# Varying a minibinder against a Rhodoferax nucleotidyltransferase domain-containing protein

The target is a nucleotidyltransferase domain-containing protein from Rhodoferax.

Target sequence: MKYGLPDHTVNQICAVLAQYPQVERAVLYGSRAKGNFKPGSDIDLTLHGLDLTQKLCNSIAEALDDLLLPYSIDLSVFAKLHHPELEAHIQRVGMVFFERDGRDL

Starting minibinder: SRRMRRLEQAAAEVARGKEELAEIHREIARVEAGPASRRRDELVEELQGKSREIRKALLEPLRELELARQAAQ

Folding the sequences together gives this model.
Amino acid sequence: MKYGLPDHTVNQICAVLAQYPQVERAVLYGSRAKGNFKPGSDIDLTLHGLDLTQKLCNSIAEALDDLLLPYSIDLSVFAKLHHPELEAHIQRVGMVFFERDGRDL
Amino acid sequence: SRRMRRLEQAAAEVARGKEELAEIHREIARVEAGPASRRRDELVEELQGKSREIRKALLEPLRELELARQAAQ
Repeated sequence: MKYGLPDHTVNQICAVLAQYPQVERAVLYGSRAKGNFKPGSDIDLTLHGLDLTQKLCNSIAEALDDLLLPYSIDLSVFAKLHHPELEAHIQRVGMVFFERDGRDL
Repeated sequence: SRRMRRLEQAAAEVARGKEELAEIHREIARVEAGPASRRRDELVEELQGKSREIRKALLEPLRELELARQAAQ
């Protein structure tokens, strides 16, 4: 179990993210990253990568919703947040949830 | 018990919702196989909207089943 989530749930989300080569990394923040989550807490994810448009982010969010998981997933693109306090929070407490194969990185 | 009846109801709601989604996805595939047109695109978008509403409605029964599953551990 990671982040208060079953391993199969984490694997399902990562498998969807892996289908989008523009996504290099997804960072978990919020209550699950801080450790003060409840069983039904949202999954707050922000995406890093090149050429991540809002349209692509919306498509990824729909693919995640199709998993029919018992969680709300809040998905964003880090470069498009334009919210300095939230960005600082993510940098301080954020946990790497998914990272594309890092052989070249 | 009341809790058992609620969980059985949640499981039935999820099963019905999955069947409805599968039917919608098959209908989208059938419509998309036809000739491209404005009417075709409008029908696909309408079906996709129905799919989104079903998924939204399933969130709570899915949560109920997961909480019960975790409590039994």

All structures and binding outcomes here are computed, and none has been checked by experiment.

## 1. R55H

Predicted affinity rises sharply with R55H. In the starting design, R55 on the binder's second helix lies against target D65 and L68 and forms a salt bridge with target D66. Histidine gives up the acidic partners, stays against L68 and makes a hydrogen bond to the backbone of target L69. A compact ring with a backbone partner may suit this spot better than a long, flexible arginine.

Elsewhere, binder H25 gains hydrogen bonds to target E62 and D66, while binder R40 comes near the like-charged target K55, so the gain may involve more than position 55. This variant becomes the baseline.

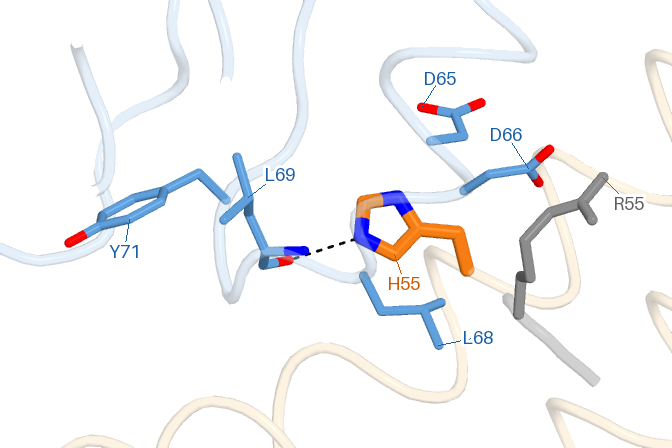
R55H is shown with target D65, D66, L68, L69 and Y71, with the old side chain in gray, the new one in orange and target residues in blue. In every panel, a dashed line is a polar contact in that particular model; a bond that most other predictions lack is treated as absent in the text.

## 2. Q48K+R63M

Q48K+R63M is predicted to strengthen binding. Both sites are on the second helix. Binder Q48 only grazes target N58, S59 and E62, whereas lysine rests against E62 and forms a salt bridge with it. Binder R63 brushes target G40 and P70, whereas methionine settles onto P70 and Y71, rings that suit a flexible nonpolar chain.

Binder H25 loses its hydrogen bond to target E62, and the like-charge approach between binder R40 and target K55 disappears. Either mutation could account for the gain, and both join R55H in the baseline.

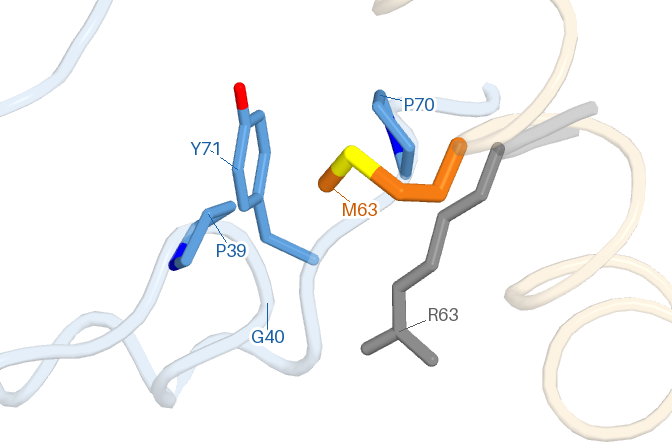
R63M is shown with target P39, G40, P70 and Y71.

## 3. L21V+H55R

Computed binding goes down steeply with L21V+H55R. In the baseline, binder L21 on the first helix and H55 on the second both touch target L68. The variant has no reliable bound arrangement, so its contacts cannot be read. Valine may be too short to reach L68, and restoring arginine presumably forfeits the hydrogen bond to the target backbone, but the two effects cannot be separated. The baseline is kept.

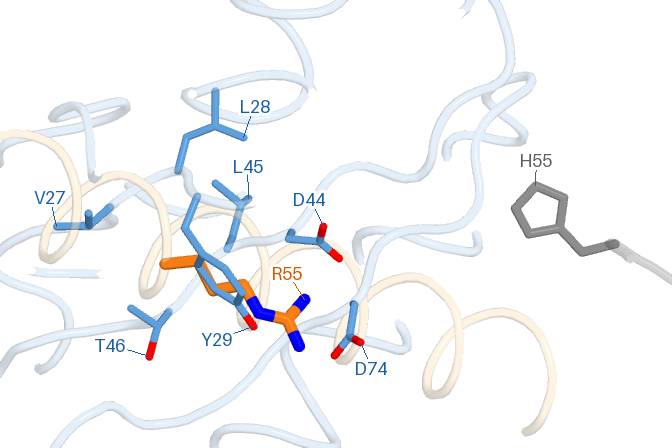
H55R is shown with the variant overlaid on the earlier design's pose, near target V27, L28, Y29, D44, L45, T46 and D74.

## 4. E66M+R69E

With E66M+R69E, predicted binding is much weaker. Binder E66, late in the second helix, lies against target P70, and methionine keeps that contact while adding Y71. Binder R69 only skims target H8, and glutamate there finds no lasting partner.

These contacts do not explain the loss. The pair also moves a negative charge and removes a positive one, which could matter, but neither mutation can be singled out. Both are dropped.

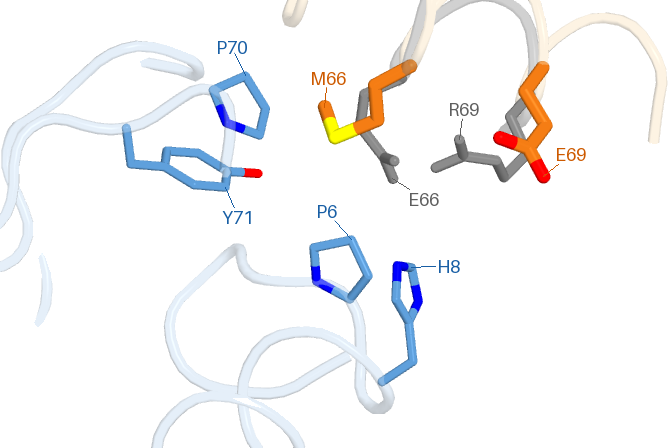
E66M+R69E is shown with target P6, H8, P70 and Y71.

## 5. L62N

Predicted affinity falls a long way with L62N. The binder's L62, on the second helix, sits against both L68 and P70 of the target loop. Asparagine still touches P70 but trades the packing against L68 for a hydrogen bond to that residue's backbone. The new bond apparently cannot repay the loss of nonpolar contact and the cost of taking an amide out of water. Leucine stays.

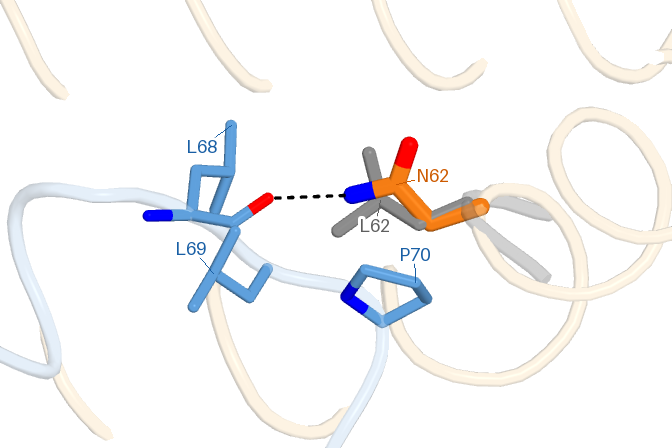
L62N is shown with target L68, L69 and P70.

## 6. K18A+L59Y

K18A+L59Y is predicted to weaken binding greatly. Binder K18, on the first helix, rests against target L68, probably through the hydrocarbon part of its side chain. Binder L59, on the second, covers target P70 and Y71. The variant cannot be placed on the target with confidence. Alanine may leave a gap and tyrosine may crowd the loop, though either alone could be responsible. The baseline is unchanged.

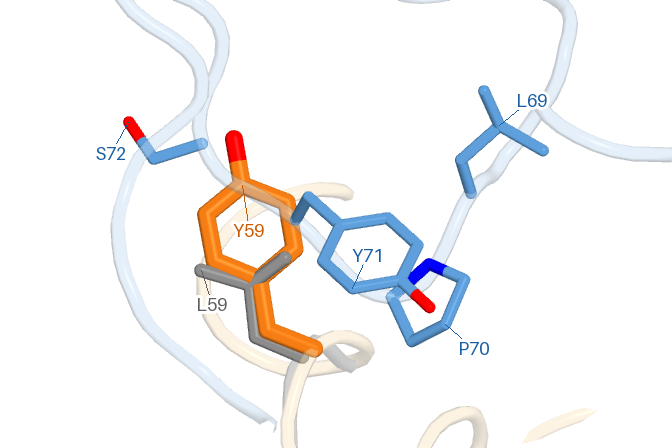
L59Y is shown beside target L69, P70, Y71 and S72, with the variant superimposed on the earlier design's pose.

## 7. M63I

M63I brings a large fall in predicted affinity. The binder's methionine touches target P70 and Y71, while isoleucine touches only P70. Both side chains are nonpolar, but isoleucine is shorter and branches next to the backbone, which probably keeps it from reaching the tyrosine. Shape seems to count here as well as hydrophobicity, and M63 is retained.

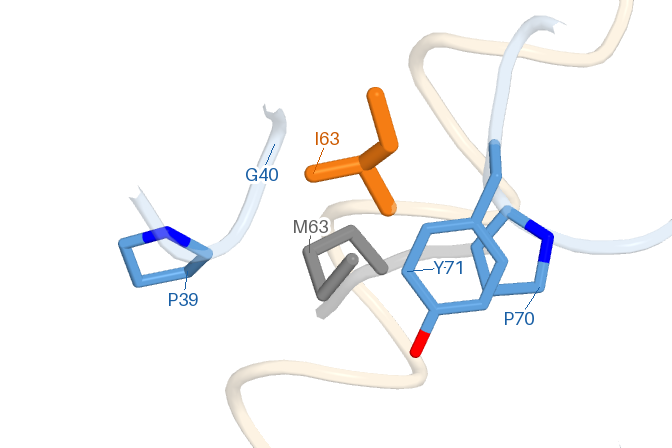
M63I is shown with target P39, G40, P70 and Y71.

## 8. H25Y

Computed binding goes down with H25Y. In the current baseline, binder H25 on the first helix makes only glancing contact with target D66, and tyrosine forms a hydrogen bond to it. The contacts alone do not account for the decline. One possibility is that the larger ring is awkward to fit, while a bond to an aspartate already well served by water adds little. The mutation is not kept.

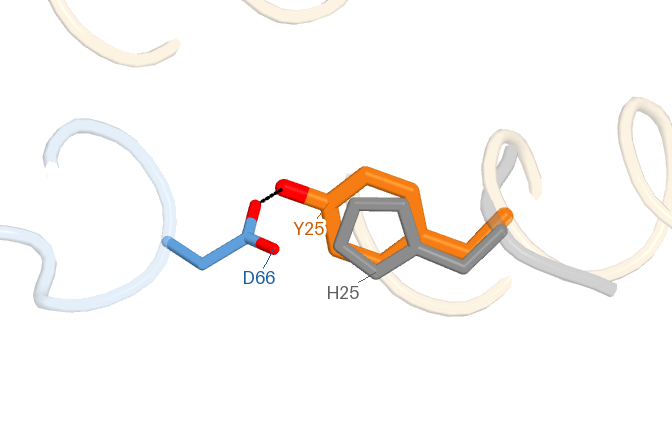
H25Y is shown with target D66.

## 9. E66Q

Predicted binding is far weaker with E66Q. The binder's glutamate lies against target P70, but with glutamine no dependable complex emerges. The two side chains are nearly the same size, so the result suggests that the negative charge matters, even though binder E66 has no salt bridge to the target. The baseline keeps glutamate.

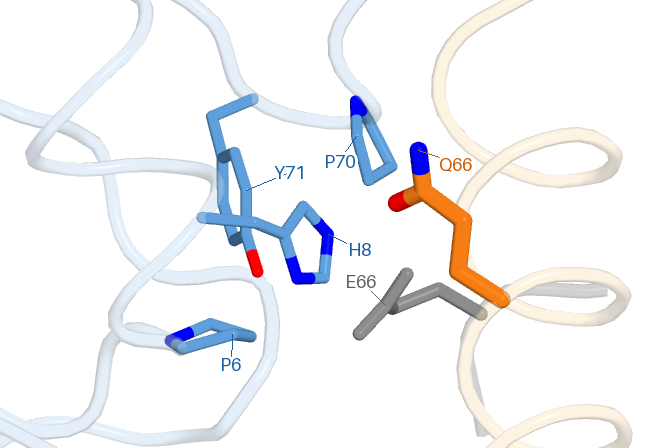
E66Q is shown near target P6, H8, P70 and Y71, with the variant laid over the earlier design's pose.

## 10. H55Y

H55Y sends computed binding sharply down. Binder H55 combines packing against target L68 with a hydrogen bond to the L69 backbone, and the tyrosine variant has no well-defined position on the target. Tyrosine is also aromatic and can donate a hydrogen bond, but its hydroxyl sits much farther out. Like arginine, it may be too long to reproduce histidine's geometry. H55 stays.

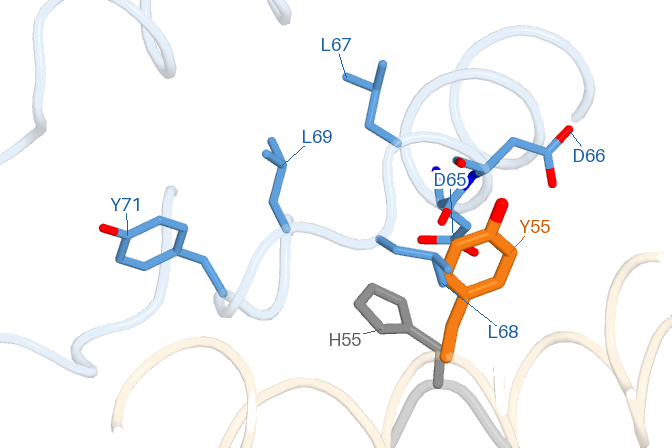
H55Y is shown with target D65, D66, L67, L68, L69 and Y71, with the variant overlaid on the earlier design's pose.

## 11. L59A+E66D

Predicted affinity falls steeply with L59A+E66D. In the baseline, binder L59 covers target P70 and Y71, and binder E66 also touches P70. Both side chains become shorter, and the variant's placement is too uncertain to show new contacts. Pulling back from the same proline at two sites plausibly leaves it poorly covered, though this variant cannot apportion the loss. Neither mutation is carried forward.

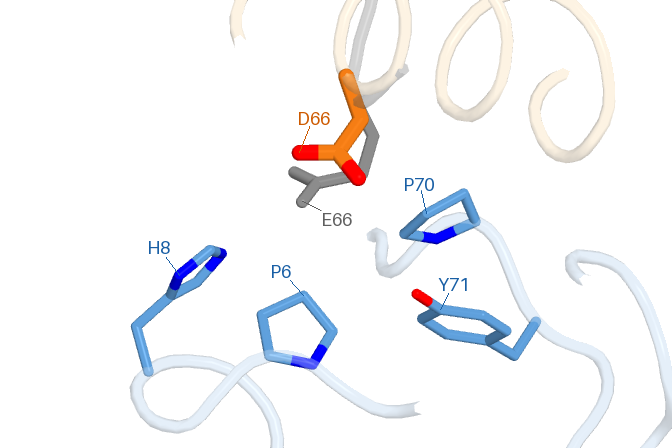
E66D is shown near target P6, H8, P70 and Y71, with the variant superimposed on the earlier design's pose.

## 12. L62V+E66R

For L62V+E66R, computed binding drops by a wide margin. Binder L62 spans target L68 and P70 in the baseline, with binder E66 also against P70, but the variant yields no trustworthy complex. Valine shortens a nonpolar contact and is less favorable in a helix, while arginine reverses the charge at position 66. Either could be costly, and the baseline stands.

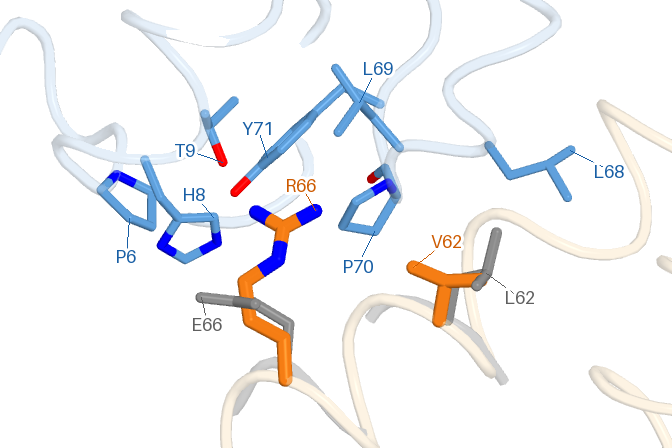
L62V+E66R is shown with target P6, H8, T9, L68, L69, P70 and Y71, with the variant laid over the earlier design's pose.

## 13. L62E

L62E is predicted to weaken binding severely. Where the binder's leucine lies between target L68 and P70, glutamate leaves no convincing bound arrangement. Burying a charge against these nonpolar side chains would be expensive. Together with L62N, this suggests that the site needs a hydrophobic residue, and leucine is kept.

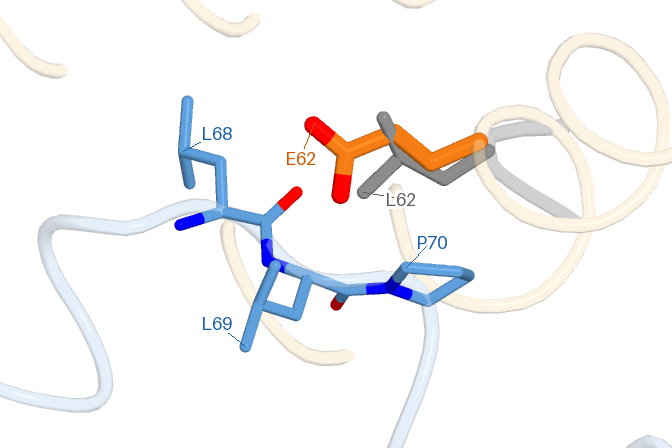
L62E is shown with target L68, L69 and P70, with the variant overlaid on the earlier design's pose.

## 14. E66D

Predicted binding is weaker with E66D alone. Aspartate at this binder position still touches target P70, as glutamate does, so the contacts offer no clear explanation. The loss is smaller than with glutamine, which fits a preference for negative charge, while the shorter reach or poorer helix propensity of aspartate may explain the remaining cost.

The loss is also smaller than with L59A+E66D, implying that L59A contributes to that result. The baseline retains E66.

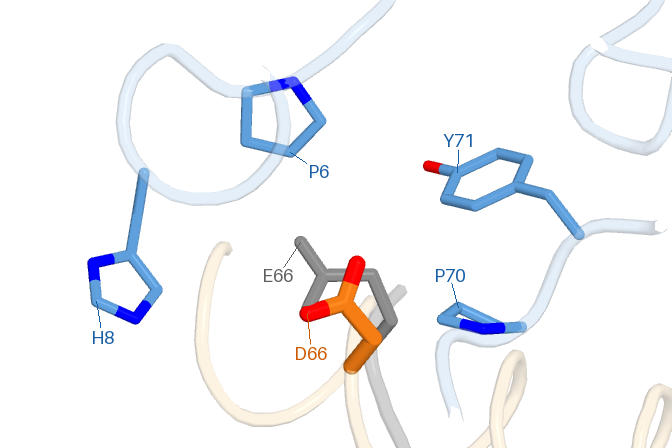
E66D is shown with target P6, H8, P70 and Y71.

## 15. H25S

Predicted affinity is essentially unchanged by H25S. Binder H25 only brushes target D66, and serine has no persistent contact with the target. Histidine therefore seems to contribute little in this baseline, and the position tolerates a small side chain better than a bulky tyrosine. With no clear gain, H25 remains.

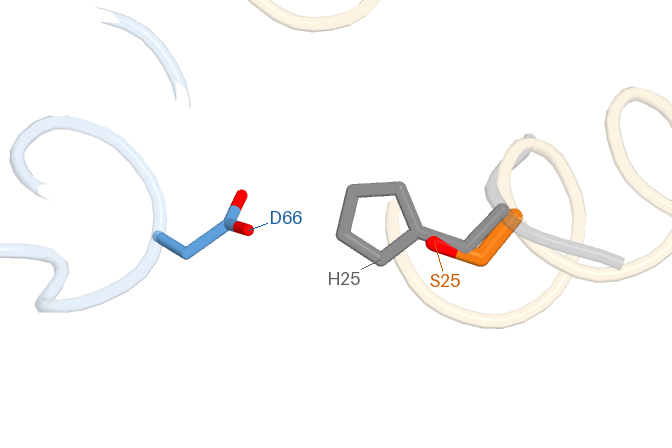
H25S is shown with target D66.

## 16. E66R

Computed binding goes down heavily with E66R alone. The baseline has binder E66 against target P70, whereas the arginine variant cannot be positioned reliably. This mutation is thus enough to produce a loss like that of L62V+E66R, leaving the effect of L62V unknown. The result again fits a preference for an acidic residue here, although no charged partner is evident. The baseline is kept.

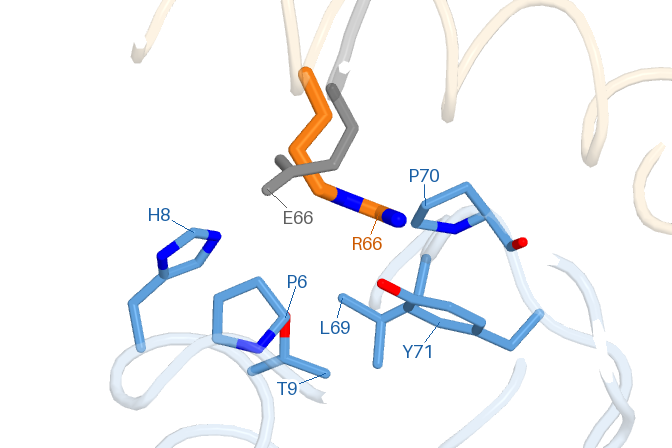
E66R is shown near target P6, H8, T9, L69, P70 and Y71, with the variant superimposed on the earlier design's pose.

## The resulting design and what the target favors

The best design overall is Q48K+R55H+R63M, from variant 2. Its interface is modeled with confidence, and its predicted binding is much stronger than that of the starting design.

Final minibinder: SRRMRRLEQAAAEVARGKEELAEIHREIARVEAGPASRRRDELVEELKGKSREIHKALLEPLMELELARQAAQ

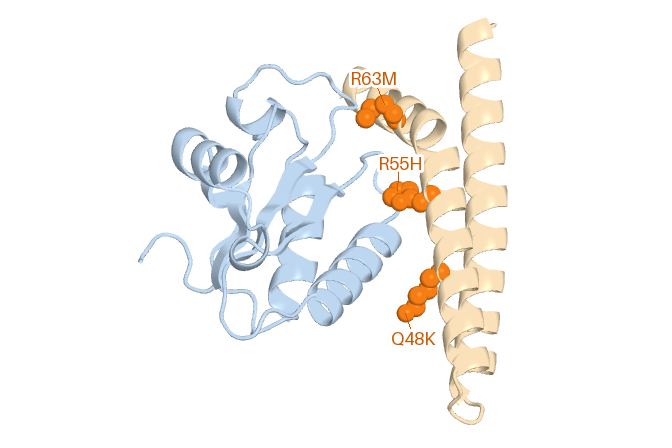
The whole final complex is shown with the target in pale blue, the binder in pale orange and the side chains that differ from the start as orange spheres.

The predictions favor a binder that closely covers the target loop from L68 to Y71. On the binder's second helix, that means histidine at 55 to meet target L68 and the L69 backbone, leucine at 62 across target L68 and P70, and leucine at 59 and a long, flexible methionine at 63 over target P70 and Y71. Glutamate is preferred at binder position 66, beside target P70, for reasons the contacts leave open.

Binder K18 and L21 flank target L68 from the first helix, and binder K48 pairs with target E62. Their separate contributions are uncertain, because each is changed only alongside another mutation. Binder position 25 appears to matter little as long as it is not enlarged.

In the binder, the predictions argue against arginine or tyrosine at 55, alanine at 59, polar or charged residues at 62, isoleucine at 63, tyrosine at 25, and shortening, neutralizing or reversing the acid at 66. An added hydrogen bond or contact does not by itself raise predicted affinity, and the favored side chains are those that preserve the close fit around target L68, P70 and Y71.